Client: The target is an HTH marR-type domain-containing protein from Jeongeupia.

Target sequence: MRVDKDARQLRELVWRFVLEERDQLAAINLSQNSRILEMMYRVGPMTQSTLGQILNFEKSWISRMVDQLVAEGWVERTPNPQDRRSNILVLTAAGQTHAKDIGTMFDKHARDVLDRVSDEARDELLRAMTHLGNALPPRAGHG

Starting binder sequence: SLLEKLEKKFERLEEQSEEVEKLLSEKSEEISDEAERLAKKFIFLYDFQKDIYKRLLKSGKPSKEKKEEILEDFNKLEEMGEEVLKELKK

Co-folded model of the target and the binder:
């Protein structure tokens, strides 16, 4: 079943990057909170419901996560002009700075991995990543 | 005490997380997609709950309400961990 082996290889590679990023955060005493902030920085303001859809967690877990991020001073809730029954999650100035720094750290790691690949293999890899990206369905909240 | 209950539950969650990661690595080609999805979800939530718990320990005087809230979340996560381990061992 060649398709099963190839699909598994892709998923294992993606998971390995997830674990390496977790290890980078742990090395400077940060948790997955910092990853969430970095994602929010890239996506922009969003509702708590949208965050739950992106992370694929139940409402109670998302509520706990958001409450903690607010308590730490990284995130604030603002009224949603489109629906006053909900709030928009926005990074504070401190949250934006922190998220940007984490994104730079993750980018450096990815660059270091790419630098260990030959120039020719790197070109082939980048073309393959473009094809994979085009094969993915559009994400909610990105358009 | 409530803190002793939290510590005991956290140690169990830590054991579950270590075992889940080990099985996920060792059985990657043998586990179902659903078991893998649940395992990765558990690993992420454990890391988040660990951060909350460690911050509570450093706060100095956590309220009873906060300790009970964390314990309830730990109990829910432990149940998830038991389900995940059962699925991974099929």
């Amino acid at each position: 079943m060649r398709v099963d082996k190839d699909a598994r290889q892709l998923r294992e590679l993606v998971w390995r990057f997830v674990l390496e990023e977790r290890d980078q955060l742990a090395a400077i005493n940060l948790s997955q909170n910092s990853r969430i902030l970095e994602m929010m920085y890239r996506v922009g303001p969003m509702t708590q419901s949208t965050l739950g859809q992106i992370l694929n967690f139940e409402k109670s877990w998302i509520s706990r996560m958001v409450d903690q991020l607010v308590a730490e001073g990284w995130v604030e809730r603002t009224p949603n002009p489109q629906d006053r029954r909900s709030n928009i999650l926005v990074l504070t100035a401190a949250g934006q700075t922190h998220a940007k720094d984490i994104g730079t750290m993750f980018d450096k790691h990815a660059r270091d991995v790419l630098d260990r690949v030959s120039d020719e293999a790197r070109d082939e890899l980048l073309r393959a990543m473009t094809h994979l990206g085009n094969a993915l369905p559009p994400r909610a909240g990105h358009g | 005490s409530l803190l002793e209950k939290l510590e005991k539950k956290f140690e169990r969650l830590e054991e579950q997380s270590e075992e889940v990661e080990k099985l996920l690595s060792e059985k990657s080609e043998e586990i179902s997609d659903e078991a893998e999805r649940l395992a990765k979800k558990f690993i992420f939530l454990y890391d988040f709950q660990k951060d909350i718990y460690k911050r509570l320990l450093k706060s100095g005087k956590p309220s009873k309400e906060k300790k009970e809230e964390i314990l309830e979340d730990f109990n829910k996560l432990e149940e998830m961990g038991e389900e995940v381990l059962k699925e991974l061992k099929k």

Consultant: All structures and binding effects discussed here are inferred by computation, not measured.

Client: What does Glu30 to Lys do in the binder's first helix?

Consultant: It is predicted to destabilize the complex. Neither side chain keeps a steady hold on the target. Binder Asp51 loses its hydrogen bond to target Ser31, but that distant change offers no clear explanation. The starting design remains the baseline.

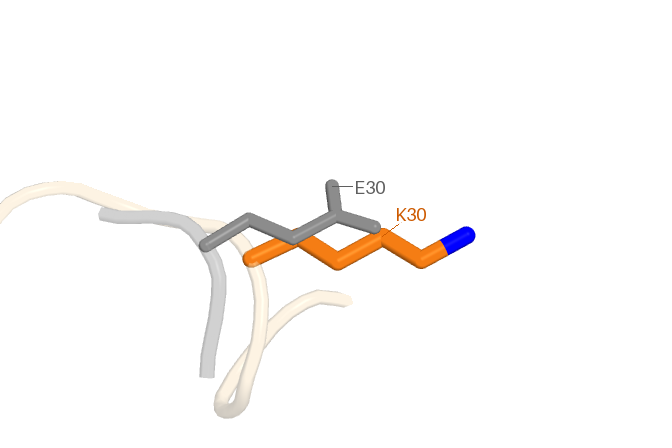
Glu30 to Lys, with the old side chain gray and the new one orange; target residues, blue in close-ups, are too distant to appear here. Throughout, dashed lines are the polar contacts of just the one model drawn; the text goes by what most predictions agree on, which may be fewer bonds.

Client: And Ile43 to Thr, in the second helix?

Consultant: This mutation is also predicted to destabilize the complex. Isoleucine rests against target Trp15, whereas the smaller, polar threonine only grazes target Arg22. Binder Asp33 and Glu36 also lose their salt bridges to target Arg8. The tryptophan probably benefits from a nonpolar neighbor, and Ile43 stays.

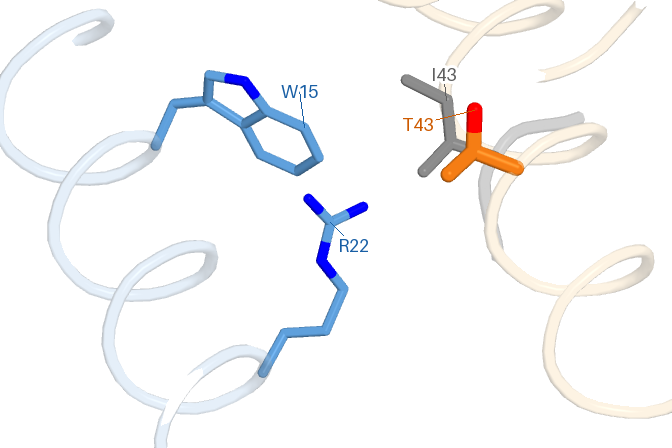
Ile43 to Thr, with target Trp15 and Arg22.

Client: What about Gln16 to Lys, in the first helix?

Consultant: It is predicted to stabilize the complex, so Lys16 joins the baseline. The contacts don't explain why, since neither residue engages the target. Binder Asp51 loses its hydrogen bond to target Ser31, as it did with Glu30 to Lys, so that loss alone doesn't determine the outcome.

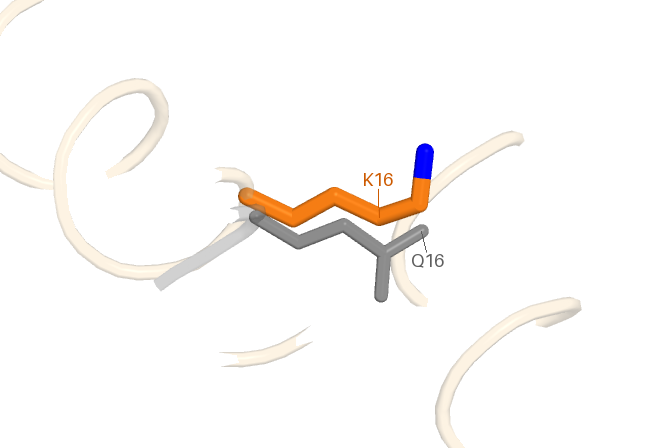
Gln16 to Lys, with no target residue near enough to show.

Client: How does Glu36 to Leu in the second helix fare with Met80 to Asn in the third?

Consultant: The pair is predicted to destabilize the complex greatly. Glu36 forms salt bridges with target Arg8 and Arg11, while leucine hardly reaches Arg11. Asparagine gives up methionine's faint contact with target Trp61. Losing charge pairing with little packing in return may be the cost, though the mutations aren't separated. Neither is kept.

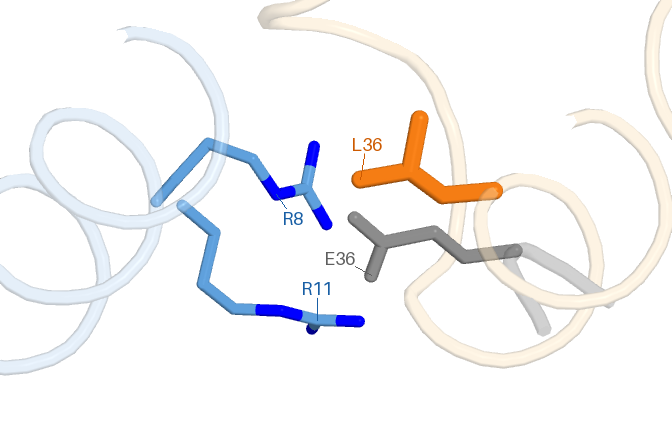
Glu36 to Leu, with target Arg8 and Arg11.

Client: And Glu36 to Phe alone?

Consultant: That variant is predicted to stabilize the complex. The salt bridges go again, but phenylalanine lies against target Arg11 and Trp15. A broad, flat ring suits both arginine and tryptophan, which plausibly repays the loss, even with binder Lys40 now near the like charge of target Arg11. The baseline now carries Lys16 and Phe36.

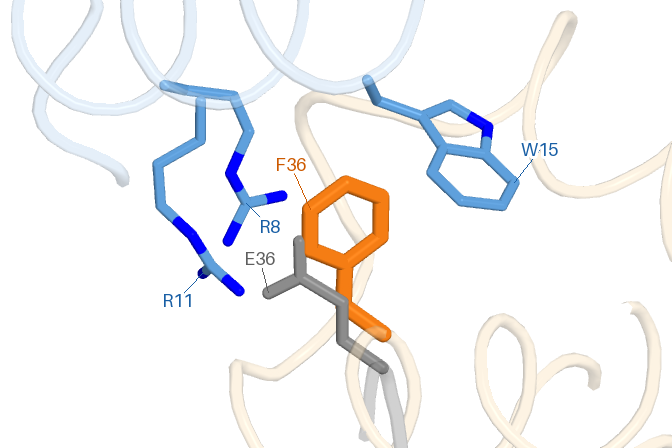
Glu36 to Phe, with target Arg8, Arg11 and Trp15.

Client: What happens with Asp47 to Phe, further along the second helix?

Consultant: It is predicted to destabilize the complex severely. Aspartate sits against target Ser31 and Gln32 and hydrogen-bonds to the Gln32 backbone. Phenylalanine contacts target Arg22 and Gln32, but its ring cannot make that bond. This polar spot seems to prefer a small, charged partner, so Asp47 remains.

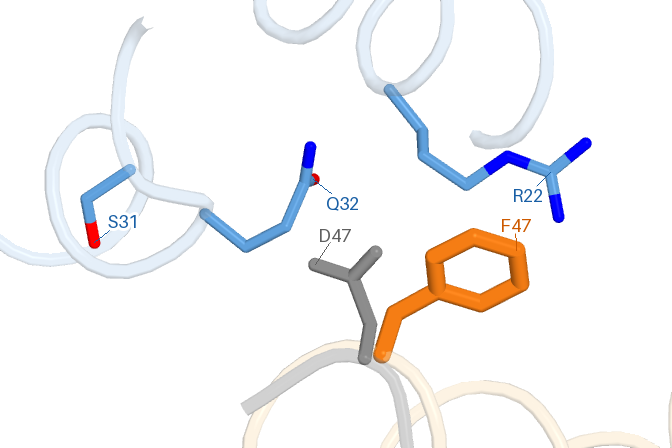
Asp47 to Phe, with target Arg22, Ser31 and Gln32.

Client: How about Leu77 to Gln, in the third helix?

Consultant: The prediction is that it strongly destabilizes the complex. Leucine only brushes target Trp61, and glutamine makes fuller contact with it. Elsewhere, binder Phe44 loses its contact with target Gln32, and binder Asp47 trades its bond to that residue's backbone for a salt bridge with target Arg22. These shifts give no clear cause; leucine may support the binder's own fold. It stays.

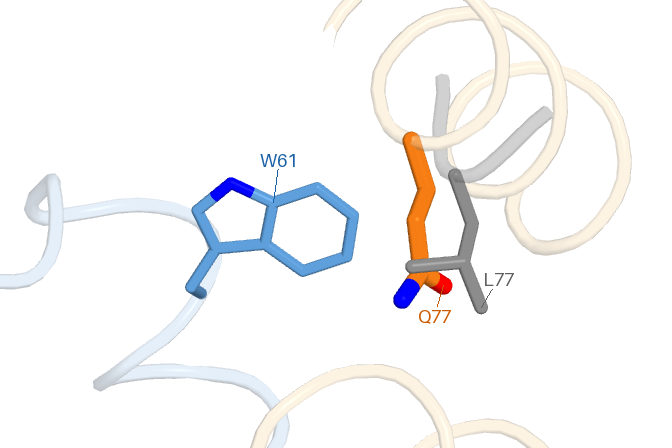
Leu77 to Gln, with target Trp61.

Client: What does Arg55 to Met do in the second helix?

Consultant: It is predicted to destabilize the complex. Arginine forms a salt bridge with target Glu72; methionine still touches that glutamate but has no charge to offer. A polar, positive tip probably suits this surface better, and the baseline keeps Arg55.

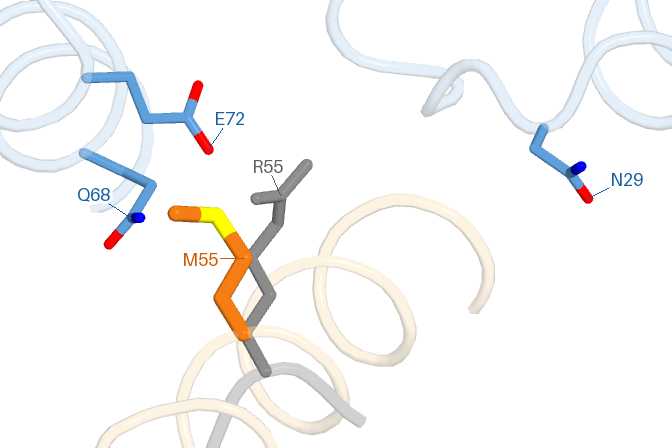
Arg55 to Met, with target Asn29, Gln68 and Glu72.

Client: And Glu21 to Asp, in the first helix?

Consultant: Shortening this side chain is predicted to destabilize the complex. Both acids form a salt bridge with target Arg22, but binder Phe44 loses contact with target Gln32, and binder Phe48 with target Gln68. Keeping the bridge with a shorter reach may shift the binder's seating. Glu21 is retained.

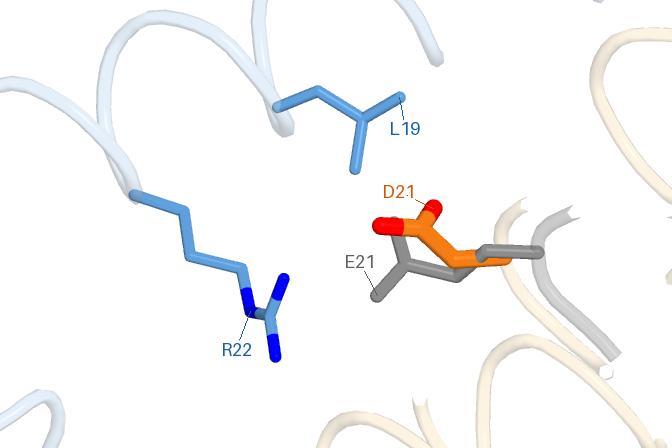
Glu21 to Asp, with target Leu19 and Arg22.

Client: What about Phe36 to Thr together with Glu69 to Ala, in the third helix?

Consultant: Together they are predicted to destabilize the complex greatly. Threonine just skims target Arg11, where the ring covered both Arg11 and Trp15. Alanine abandons glutamate's packing and salt bridge with target Arg64. Either loss could matter, and neither mutation carries forward.

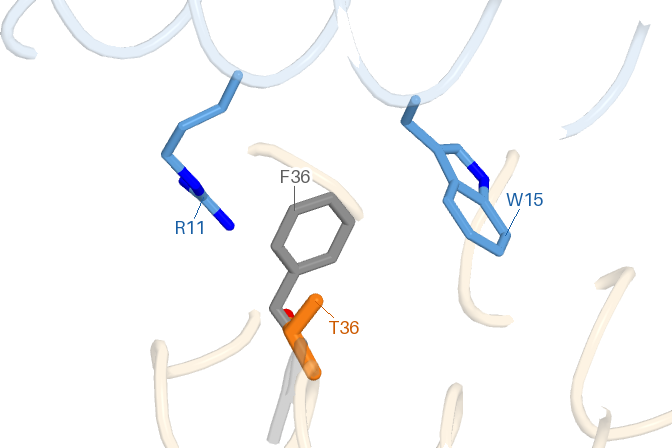
Phe36 to Thr, with target Arg11 and Trp15.

Client: And Phe36 to Val by itself?

Consultant: This single mutation is predicted to destabilize the complex sharply. Valine makes no lasting target contact, giving up the ring's packing with target Arg11 and Trp15. Being hydrophobic appears insufficient here if the side chain cannot reach. Phe36 stays.

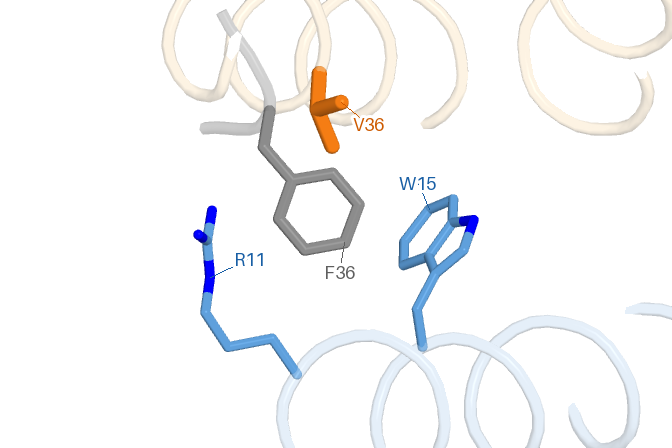
Phe36 to Val, with target Arg11 and Trp15.

Client: How does Phe36 to Ile fare with Ile43 to Leu?

Consultant: The variant is predicted to destabilize the complex by a wide margin. Ile36 meets target Arg8 instead of Arg11 and Trp15, while Leu43 preserves isoleucine's contact with target Trp15. Given the valine result, the missing ring is the likelier cause, although Leu43 may contribute. The baseline is unchanged.

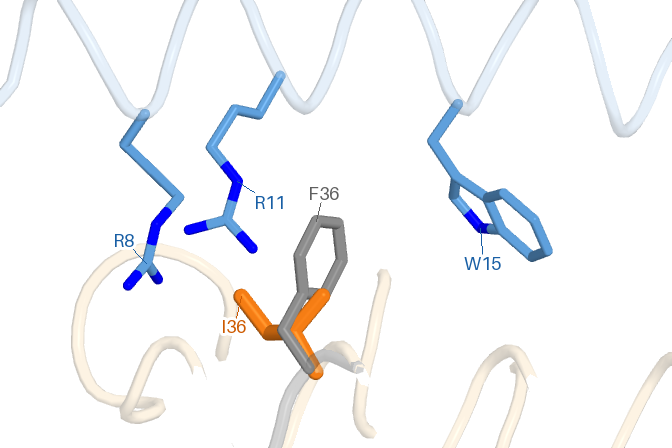
Phe36 to Ile, with target Arg8, Arg11 and Trp15.

Client: What about Lys5 to Glu, in the binder's first helix?

Consultant: Predicted stability is essentially unchanged. Neither residue has a persistent target contact, which fits a charge reversal having little effect here. The binder keeps Lys5.

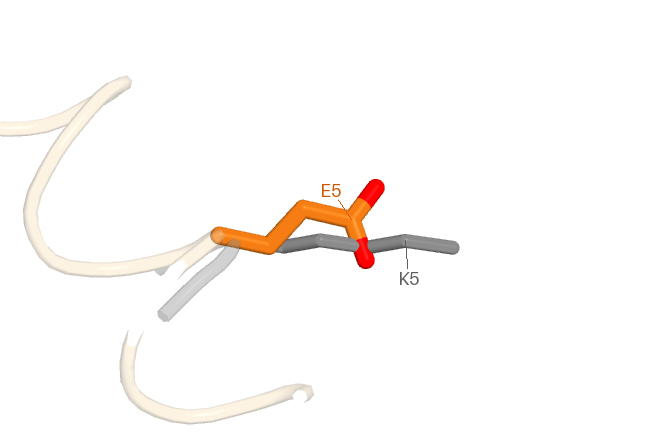
Binder Lys5 to Glu, with no target residue close enough to draw.

Client: And Glu30 to Met?

Consultant: It is predicted to leave the complex about as stable as before. Glutamate has no regular partner on the target, and methionine's glancing touch on target Arg8 apparently adds too little to matter. Glu30 stays.

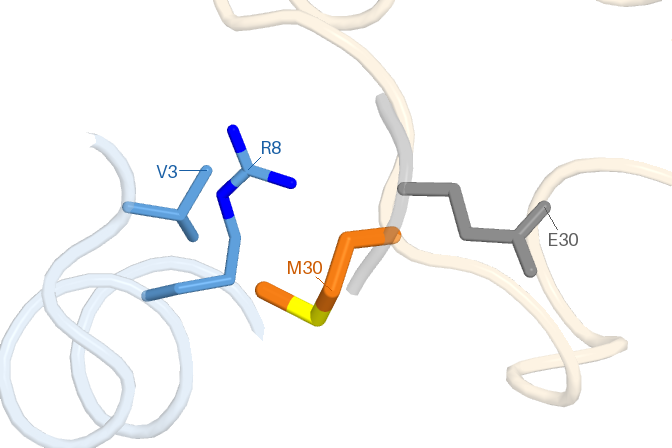
Glu30 to Met, with target Val3 and Arg8.

Client: What does Glu69 to Tyr do?

Consultant: It is predicted to destabilize the complex. Tyrosine still leans on target Arg64 but loses the salt bridge, and binder Ile52 loses contact with target Gln68. In this baseline, the ring seems not to compensate for those losses, so the mutation is dropped.

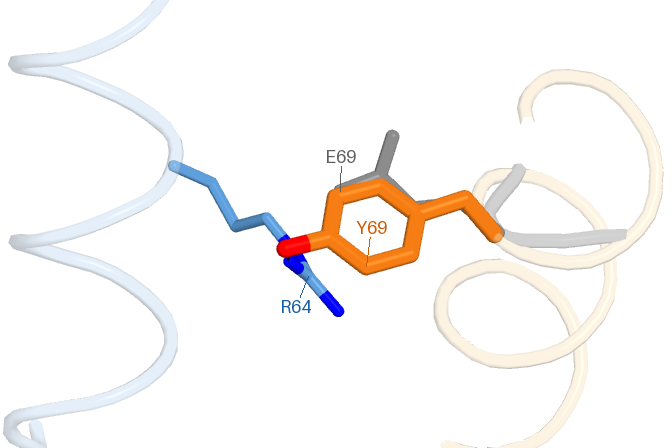
Glu69 to Tyr, with target Arg64.

Client: How about Lys40 to Leu, in the second helix?

Consultant: This one is predicted to destabilize the complex heavily. Lysine lies against target Trp15, near the like charge of target Arg11. Leucine removes that repulsion and contacts target Trp15 and Leu19. However, binder Phe36, Ile43 and Phe44 lose their respective contacts with target Arg11, Trp15 and Met65. The local gain may come at the neighbors' expense, and Lys40 remains.

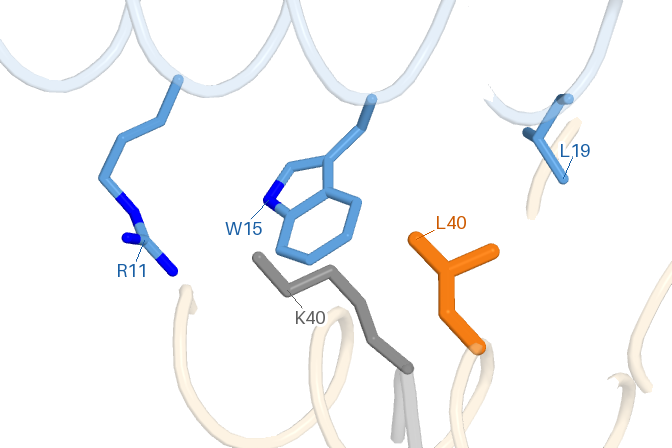
Lys40 to Leu, with target Arg11, Trp15 and Leu19.

Client: And Leu24 to Ile, in the first helix?

Consultant: The swap is predicted to be roughly neutral. Both residues make only marginal contact with target Trp15, so similar size and chemistry apparently serve equally well. The baseline keeps Leu24.

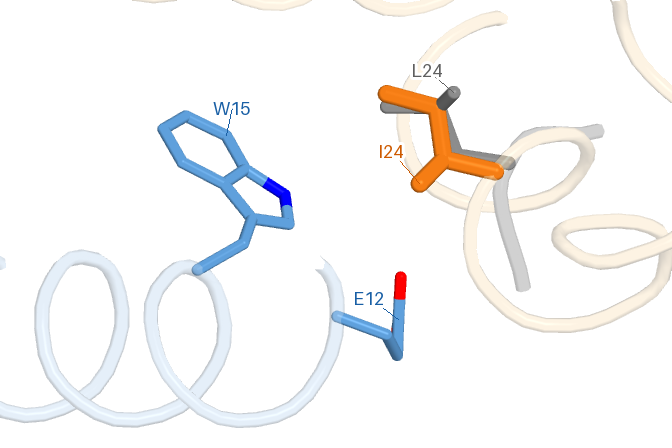
Leu24 to Ile, with target Glu12 and Trp15.

Client: What happens with Asp33 to Tyr plus Ile52 to Ser, both in the second helix?

Consultant: The combination is predicted to destabilize the complex. Tyrosine replaces salt bridges to target Arg8 and Arg11 with packing against Arg11. Serine replaces isoleucine's packing against target Gln68 with a hydrogen bond to it. Either exchange could be responsible, and neither is adopted.

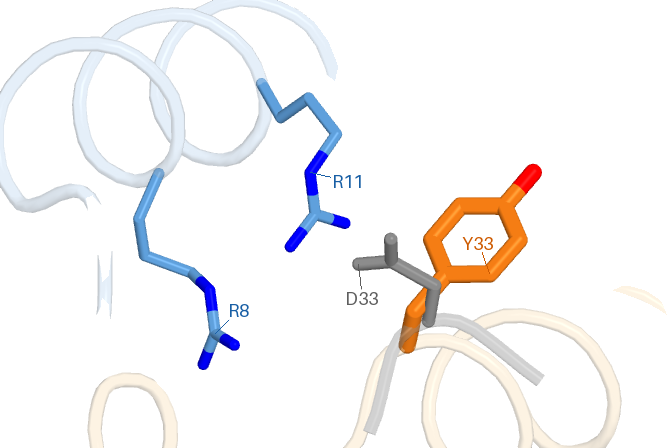
Asp33 to Tyr, with target Arg8 and Arg11.

Client: And Phe48 to Ser, in the second helix, with Glu69 to Gln?

Consultant: This pair is predicted to stabilize the complex, and both enter the baseline. Phe48 spreads across target Asn33, Arg64, Met65 and Gln68, whereas serine hydrogen-bonds to Asn33. Gln69 stays against target Arg64 without the salt bridge.

Nearby, binder Asp47 gains a salt bridge to target Arg22, binder Asp51 takes over its bond to the target's Gln32 backbone, and binder Ile52 reaches target Arg64. Binder Phe36 loses contact with target Trp15, and binder Phe44 with target Gln32. Removing bulk may let the helix settle differently, but neither mutation can be credited alone.

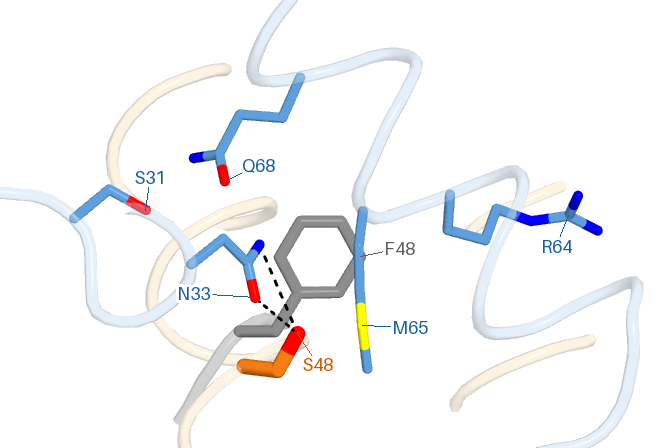
Phe48 to Ser, with target Ser31, Asn33, Arg64, Met65 and Gln68.

Client: Which design is best overall?

Consultant: The one combining Gln16 to Lys, Glu36 to Phe, Phe48 to Ser and Glu69 to Gln. It is predicted to form a far more stable complex than the starting design, and its interface is modelled with confidence.

Final binder sequence: SLLEKLEKKFERLEEKSEEVEKLLSEKSEEISDEAFRLAKKFIFLYDSQKDIYKRLLKSGKPSKEKKEQILEDFNKLEEMGEEVLKELKK

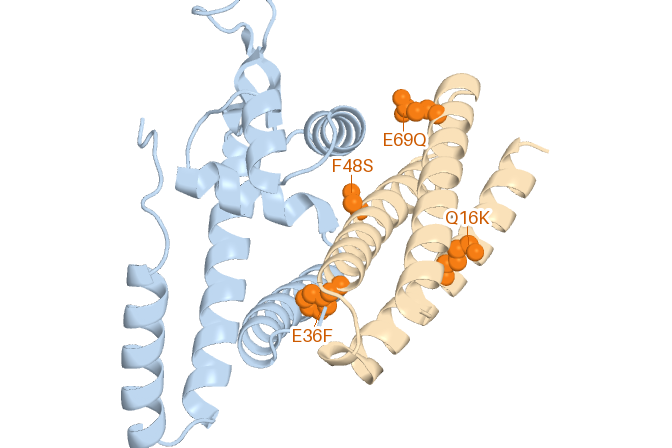
The whole final complex, with the target pale blue, the binder pale orange and side chains that differ from the start as orange spheres.

Client: What does this target want from a binder?

Consultant: The predictions favor an interface carried mainly by the binder's second helix. At one end, they favor an aromatic ring at binder position 36, which in the final design lies against target Arg8, Arg11 and Glu12. Target Trp15 is best served by the binder's long Lys40 and nonpolar Ile43. Acids suit target Arg22, with glutamate preferred at binder position 21 and aspartate at 47. Arginine is favored at binder position 55, where it ends up hydrogen-bonding to the backbone of target Asn29 and Leu30. The binder's small, polar Ser48 and neutral Gln69 are supported as a pair, and its Lys16 helps for reasons the contacts don't reveal.

The final model also places binder Phe44 and Leu45 against target Phe57, and binder Leu45 and Leu77 against target Trp61. Binder Asp33 pairs with target Arg8, and binder Asp73 with target Arg64. Of these binder residues, only Leu77 is changed on its own in a variant.

On the binder, the predictions argue against small or aliphatic replacements at 36, polar ones at 43 and 77, and hydrophobic substitutes for the charges at 40, 47 and 55. An added contact or a removed repulsion is not enough by itself, so each mutation is best judged along with what its neighbors gain and lose.